# Nanobody substitutions against bacteriophage lambda head decoration protein D

Target, bacteriophage lambda head decoration protein D: MTALSADRTTPRRERHKRHVPVGGAVKLYAGAMVGINAAGFLVPVTAVATLKAVARNERTVDNLLGANGAQVAETSLGTFRYENSASADLITRADIGSDAYGVDDQTVAKTSATNTRSVVGKIHDVDDQGVWVTFA

Starting nanobody (VHH), numbered sequentially along the chain: EVQLVESGGGLVQPGGSLRLSCVGSGRTGGIYFTGWYRQAPGQEPEFLARIFYDGDTYYADSVKGRFTISRDLAKSTVYLQMDYLKPEDTAVYYCNALDLETGRQAWGQGTQVTVSS

Predicted starting complex, target first:
Amino acid sequence: MTALSADRTTPRRERHKRHVPVGGAVKLYAGAMVGINAAGFLVPVTAVATLKAVARNERTVDNLLGANGAQVAETSLGTFRYENSASADLITRADIGSDAYGVDDQTVAKTSATNTRSVVGKIHDVDDQGVWVTFA
Amino acid sequence: EVQLVESGGGLVQPGGSLRLSCVGSGRTGGIYFTGWYRQAPGQEPEFLARIFYDGDTYYADSVKGRFTISRDLAKSTVYLQMDYLKPEDTAVYYCNALDLETGRQAWGQGTQVTVSS
């Protein structure tokens, strides 16, 4: 039997911040979109379909010469403005509420480009300065 | 997994130049950088240069100004141009690539460069 038979002291943490071991041989810029790869390490968003838990990287971490997990980065959930794509990938107000896809660590698009991009978050708003993306 | 094959090594006189090639095949999506290391007998591998997916480059101080990394995306090939070669550049040269999806680095088989009179 694995169910509780007494009260449990359940620890709490802040939900908007995460400290994640950084992938080997990468550099993460402050403000960039970053995600967790299949090995469980934080890497920059690129045209890669499998990144998870995308968030804003808070401070630059240079792990270019380090192994996986040699450094840790702080990430934040929230709503942040990133660069829009052009042409067929241009996000418009009609896309508000839909998924945003990562083109690179500062640029989002409205399509997955045939499953080559990760979902980075939800499109919260669009204006002439960029796309407001919610990481939740 | 990406497969990497180096070529272009050989014997060259001091002061000479050589261009190495690293051809990638197989799964090339998710490659964050392709780069070069070298290893002389009895020594630890030495990082030389990397070119990132966005075209940015990074060089070890020991080769800055003499070695140039570049790429041809259409041919899935990364080059290392080596100028003003010295006998101490003699080593096996390896290319490698970092796959961001898996966090693993792929390595080629190596190509011998010998700088000698």

All structures and binding outcomes described here were computed, not measured.

## Methionine, threonine and aspartate in place of Tyr32, Arg50 and Glu101

The first design put methionine in place of the nanobody's Tyr32 (CDR1), threonine in place of Arg50 (CDR2) and aspartate in place of Glu101 (CDR3). The starting nanobody served as the baseline and could not be placed reliably on the target, so these residues had no assignable contacts. Predicted binding was weaker. The new complex was also uncertain, and no single substitution could be blamed.

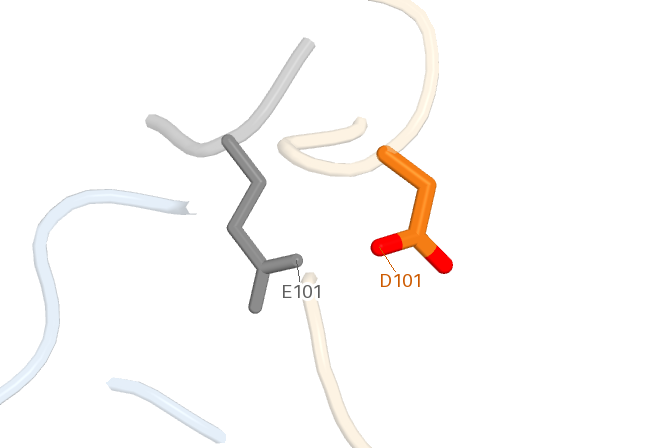
Aspartate in place of Glu101, with the old binder overlaid on the new pose, the old side chain gray, the new one orange and no target residue (blue in these close-ups) near enough to draw. These views use one predicted model apiece and draw its polar contacts as dashes; some don't hold up in repeat predictions, and the text doesn't count them.

## Lysine in place of Leu100

Lysine was introduced in place of CDR3 Leu100, which had no established target partner. Computed binding went down, and the binding mode remained unresolved. Trading a compact hydrophobic group for a flexible, charged one may have removed a useful nonpolar surface.

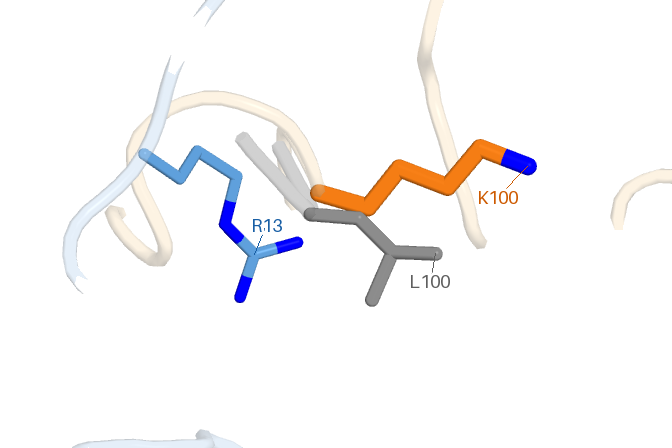
Lysine in place of Leu100, with the old binder overlaid on the new pose and target Arg13 shown.

## Asparagine in place of Tyr53

This design carried asparagine in place of Tyr53, a CDR2 residue whose contacts were unknown in the baseline. The substitution was predicted to be damaging. Asparagine can form hydrogen bonds but lacks tyrosine's reach and aromatic face, a possible cause that the uncertain structure could not confirm.

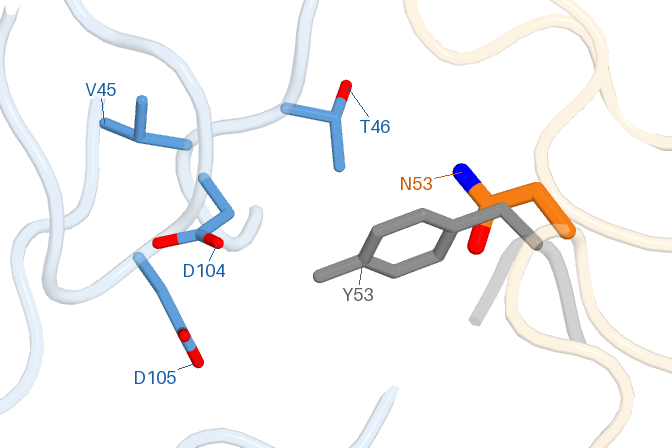
Asparagine in place of Tyr53, with target Val45, Thr46, Asp104 and Asp105.

## Tryptophan in place of Leu100

Tryptophan in place of Leu100 enlarged a CDR3 side chain that still lacked defined contacts. The result was weaker predicted binding, again without a dependable orientation. Since both lysine and tryptophan fared worse, leucine's moderate size may have mattered along with its hydrophobicity.

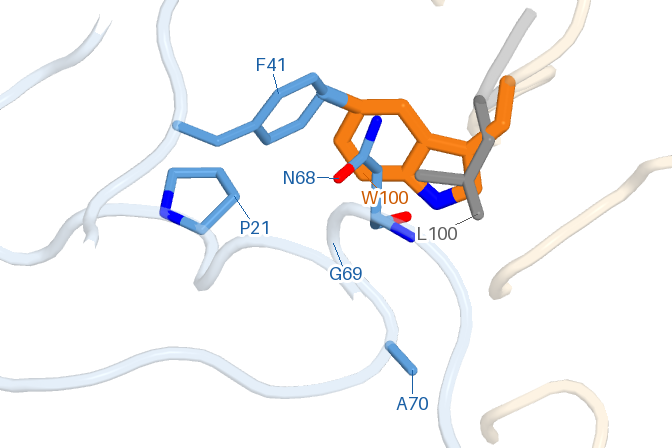
Tryptophan in place of Leu100, with the old binder overlaid on the new pose and target Pro21, Phe41 and Asn68 among the residues shown.

## Serine in place of Gly30

In CDR1, serine was put in place of Gly30, whose position against the target was undetermined. Computed binding fell, and no trustworthy contacts emerged. Glycine permits backbone conformations that other residues disfavor, and the loop may have needed that freedom.

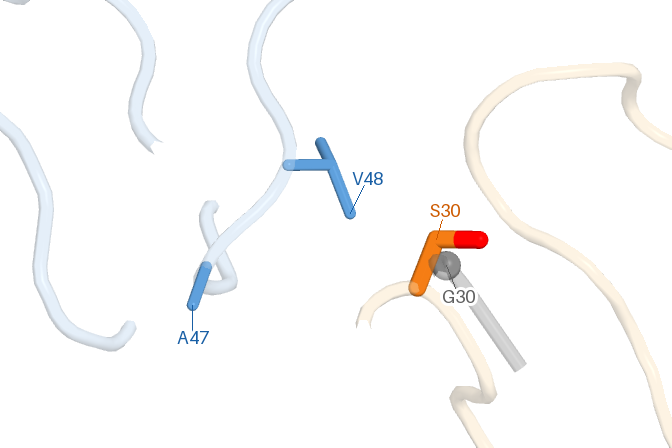
Serine in place of Gly30, with target Ala47 and Val48.

## Leucine in place of Tyr32

Leucine in place of Tyr32 removed an aromatic ring and a hydroxyl from CDR1, neither with a known partner. Binding was predicted to be weaker, and the complex stayed poorly defined. Like the earlier methionine, leucine offered only a nonpolar side chain, which suggested that the ring or hydroxyl might be useful.

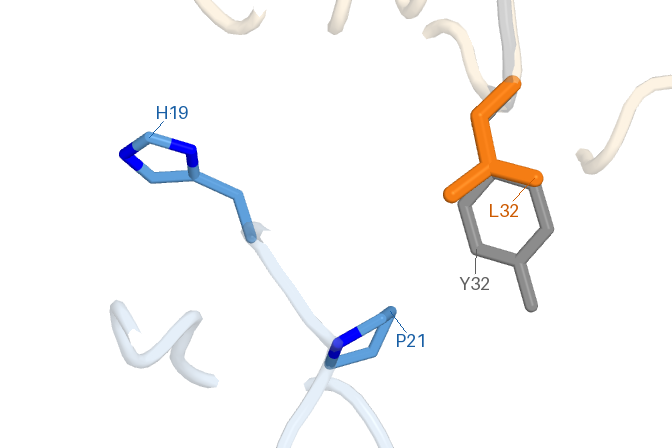
Leucine in place of Tyr32, with the old binder overlaid on the new pose and target His19 and Pro21 shown.

## Tyrosine in place of Phe33

Tyrosine in place of Phe33 added a hydroxyl to a CDR1 ring with no assigned contacts. This lowered computed binding. The model gave no credible interface from which to explain the loss.

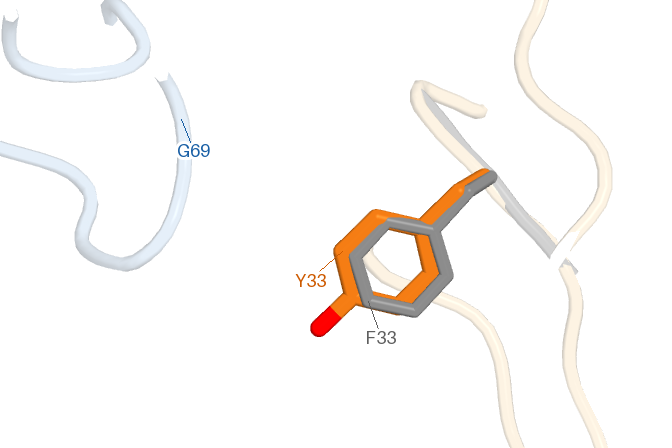
Tyrosine in place of Phe33, with the old binder overlaid on the new pose and target Gly69 shown.

## Serine, arginine and aspartate in place of Gly30, Tyr53 and Tyr58

The next design combined serine in place of Gly30 in CDR1 with arginine in place of Tyr53 and aspartate in place of Tyr58 in CDR2. None of the old residues had reliable contacts. The combination was predicted to be damaging, and its placement was unresolved. Serine at position 30 and loss of Tyr53 had each been unfavorable alone, so the result said little about Asp58.

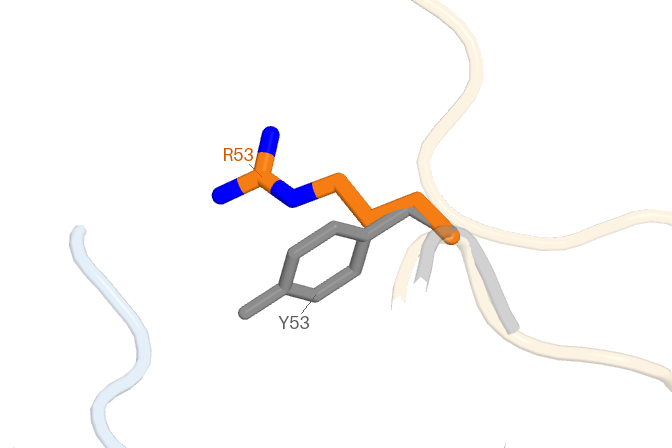
Arginine in place of Tyr53, with the old binder overlaid on the new pose and no target residue near enough to draw.

## Glycine, phenylalanine and tyrosine in place of Arg50, Leu98 and Gly103

Glycine in place of Arg50 shortened a CDR2 residue, while phenylalanine in place of Leu98 and tyrosine in place of Gly103 added rings to CDR3. The old residues' partners were unknown. Computed binding declined. With no settled complex, the effects could not be separated, and the starting sequence remained the baseline.

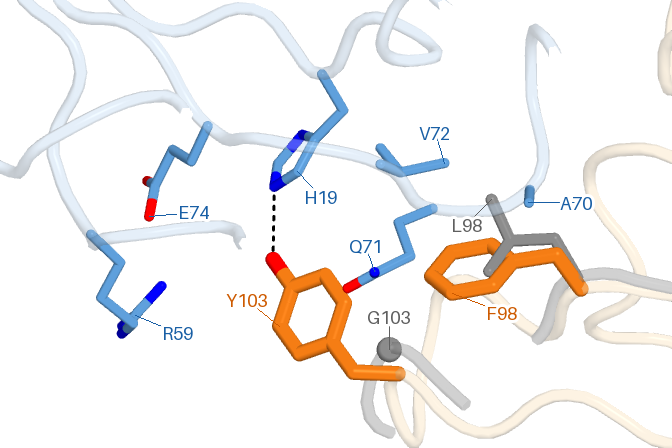
Phenylalanine in place of Leu98 and tyrosine in place of Gly103, with the old binder overlaid on the new pose and target His19, Arg59, Gln71 and Glu74 among the residues shown.

## Aspartate, tyrosine and glutamate in place of Tyr58, Thr102 and Arg104

This design had aspartate in place of Tyr58 in CDR2, with tyrosine in place of Thr102 and glutamate in place of Arg104 in CDR3. No contacts could be assigned to the old residues. Predicted binding was far stronger, and all three substitutions entered the baseline.

The nanobody now adopted a well-defined position, with Tyr102 resting against target Ala38, while Asp58 and Glu104 made no persistent target contact. An aromatic ring can cover a small nonpolar side chain such as alanine's, but the added negative charge or a change in loop shape could also have contributed. No substitution could be credited alone.

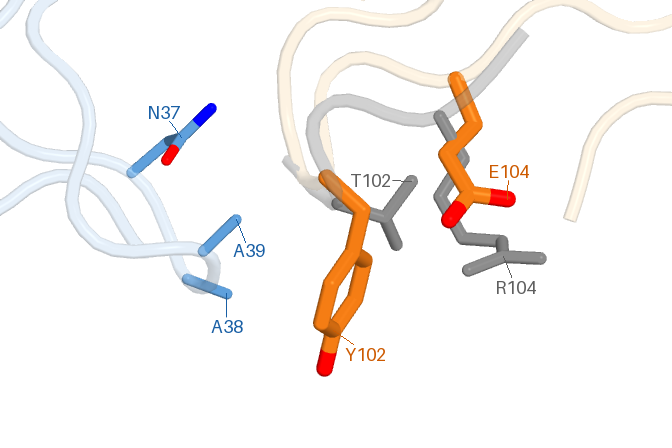
Tyrosine in place of Thr102 and glutamate in place of Arg104, with target Asn37, Ala38 and Ala39.

## Asparagine in place of Asp54

Asparagine in place of Asp54 neutralized a CDR2 side chain that had no lasting contact with the target. Computed binding went up, and the substitution was carried forward. Asn54 did not engage the target either, but the neighboring Tyr53 came to lie against target Thr46. The benefit was probably indirect, perhaps through the lost charge or a shift in CDR2.

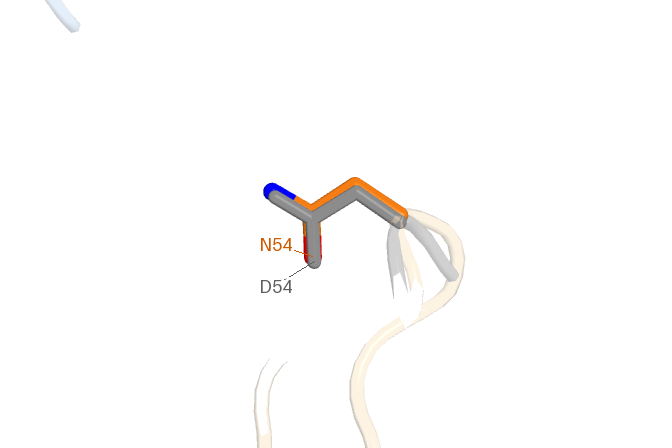
Asparagine in place of Asp54, with no target residue near enough to draw.

## Leucine in place of Gly103

Leucine was put in place of CDR3 Gly103, which only grazed target Asn37. The substitution was predicted to be advantageous and joined the baseline.

Leu103 nestled against target Gly23, Phe41 and Val43, apparently covering a hydrophobic patch that glycine could not reach. Elsewhere, the backbones of nanobody Gly29 and Glu101 gained hydrogen bonds to target Thr46 and Asn37, respectively, and Tyr53 moved from target Thr46 to Asp105. The earlier tyrosine at position 103 had accompanied other substitutions in an unresolved complex, so it did not establish whether a ring would fit.

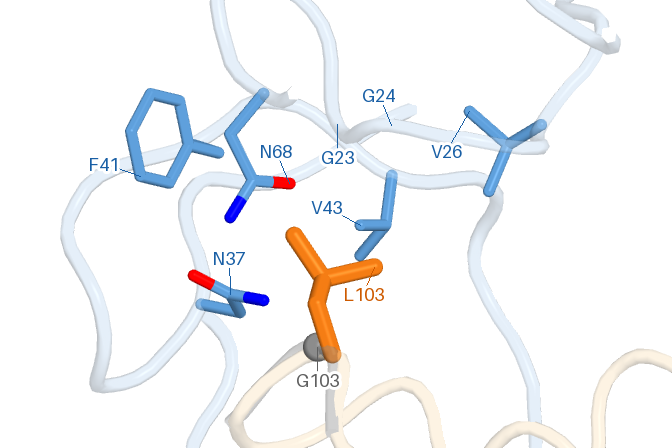
Leucine in place of Gly103, with target Gly23, Asn37, Phe41 and Val43 among the residues shown.

## Glutamine in place of Arg27

Glutamine in place of Arg27 removed a positive charge from CDR1, where the arginine brushed target Ala49, Asn115 and Thr116. Predicted binding was essentially unchanged, and the baseline kept arginine. Gln27 held no consistent target contact, suggesting that these peripheral interactions contributed little.

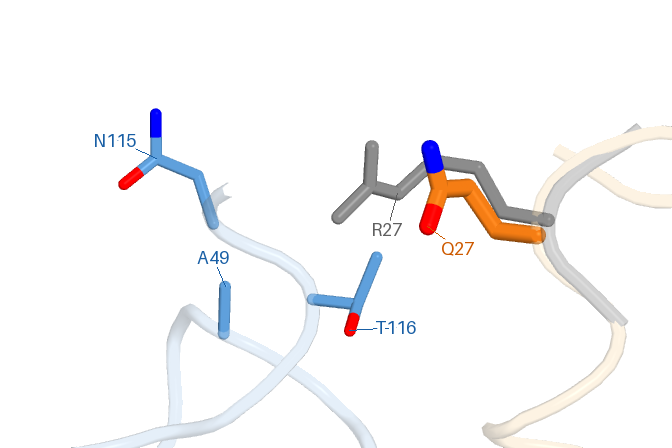
Glutamine in place of Arg27, with target Ala49, Asn115 and Thr116.

## Tyrosine in place of Gly30

Tyrosine was introduced in place of CDR1 Gly30, which lightly contacted target Thr46, Ala47 and Val48. Computed binding went down, so glycine was retained.

Tyr30 leaned against target Ala47 and Val48, nanobody Phe33 reached target Ala25, and Tyr53 returned from target Asp105 to Thr46. However, the backbone of nanobody Gly29 lost its hydrogen bonds to target Thr46 and the Ala47 backbone. Those bonds likely outweighed the added packing. Together with the serine result, this suggested that CDR1 needed glycine's small size or flexibility here.

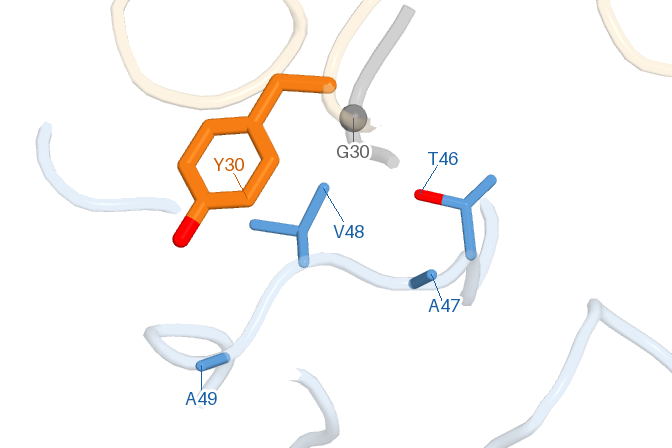
Tyrosine in place of Gly30, with target Thr46, Ala47, Val48 and Ala49.

## Histidine in place of Glu101

Histidine was put in place of Glu101 in CDR3. The glutamate's backbone formed hydrogen bonds with target Asn37 and the Ala38 backbone, and the residue lay against target Val48 and Thr50, hydrogen bonding to the latter. The substitution was predicted to be tolerated, with no clear gain, and was not carried forward.

His101 kept only the Val48 contact, while nanobody Tyr102 gained contact with target Ala39. That packing may have offset the lost hydrogen bonds, although the contacts did not fully explain the neutral result.

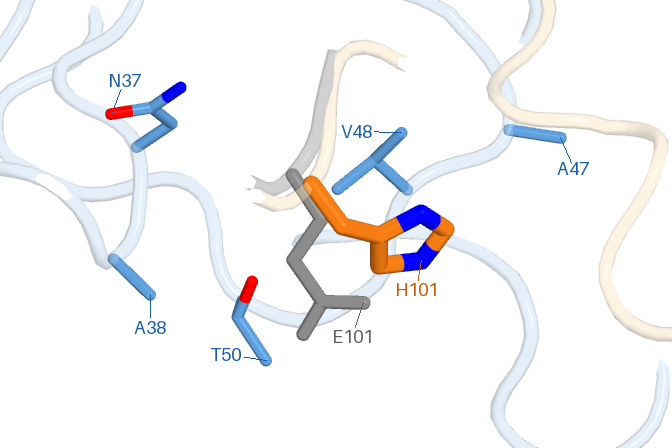
Histidine in place of Glu101, with target Asn37, Ala38, Ala47, Val48 and Thr50.

## The best design

The best design carried Asn54, Asp58, Tyr102, Leu103 and Glu104. Its predicted binding was far stronger than that of the starting nanobody, and its interface was modelled with confidence.

Final sequence: EVQLVESGGGLVQPGGSLRLSCVGSGRTGGIYFTGWYRQAPGQEPEFLARIFYNGDTDYADSVKGRFTISRDLAKSTVYLQMDYLKPEDTAVYYCNALDLEYLEQAWGQGTQVTVSS

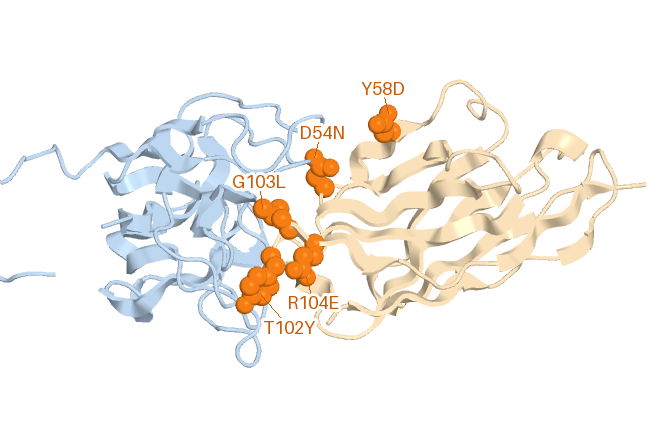
The whole final complex, with the target pale blue, the nanobody pale orange and side chains that differ from the start as orange spheres.

## What the predictions favored

The predictions favored a largely hydrophobic CDR3 over the target's nonpolar strand and loop residues. The clearest evidence was for leucine at position 103, against target Gly23, Phe41 and Val43. Leu100 covered target Val43, Pro44 and Thr46 and bonded through its backbone to Asn37, while Leu98 met target Ala25 and Tyr102 met Ala38. Position 101 accepted either glutamate or histidine beside target Val48.

In CDR1 and CDR2, the models favored tyrosines that both packed and formed hydrogen bonds. Tyr32 lay against target Val26 and Pro44 and bonded to the Lys27 backbone, and Tyr53 lay against target Pro44 and Asp105 and bonded to the latter. Nanobody Phe52 added a contact with target Leu64. Glycine was preferred at position 30, where it appeared to let Gly29 bond to target Thr46 and Ala47, and neutral asparagine was preferred to aspartate at position 54.

The predictions argued against adding a side chain at position 30. They also disfavored lysine or tryptophan at 100, leucine at 32, tyrosine at 33 and asparagine at 53, although those substitutions were assessed only before a reliable interface had emerged.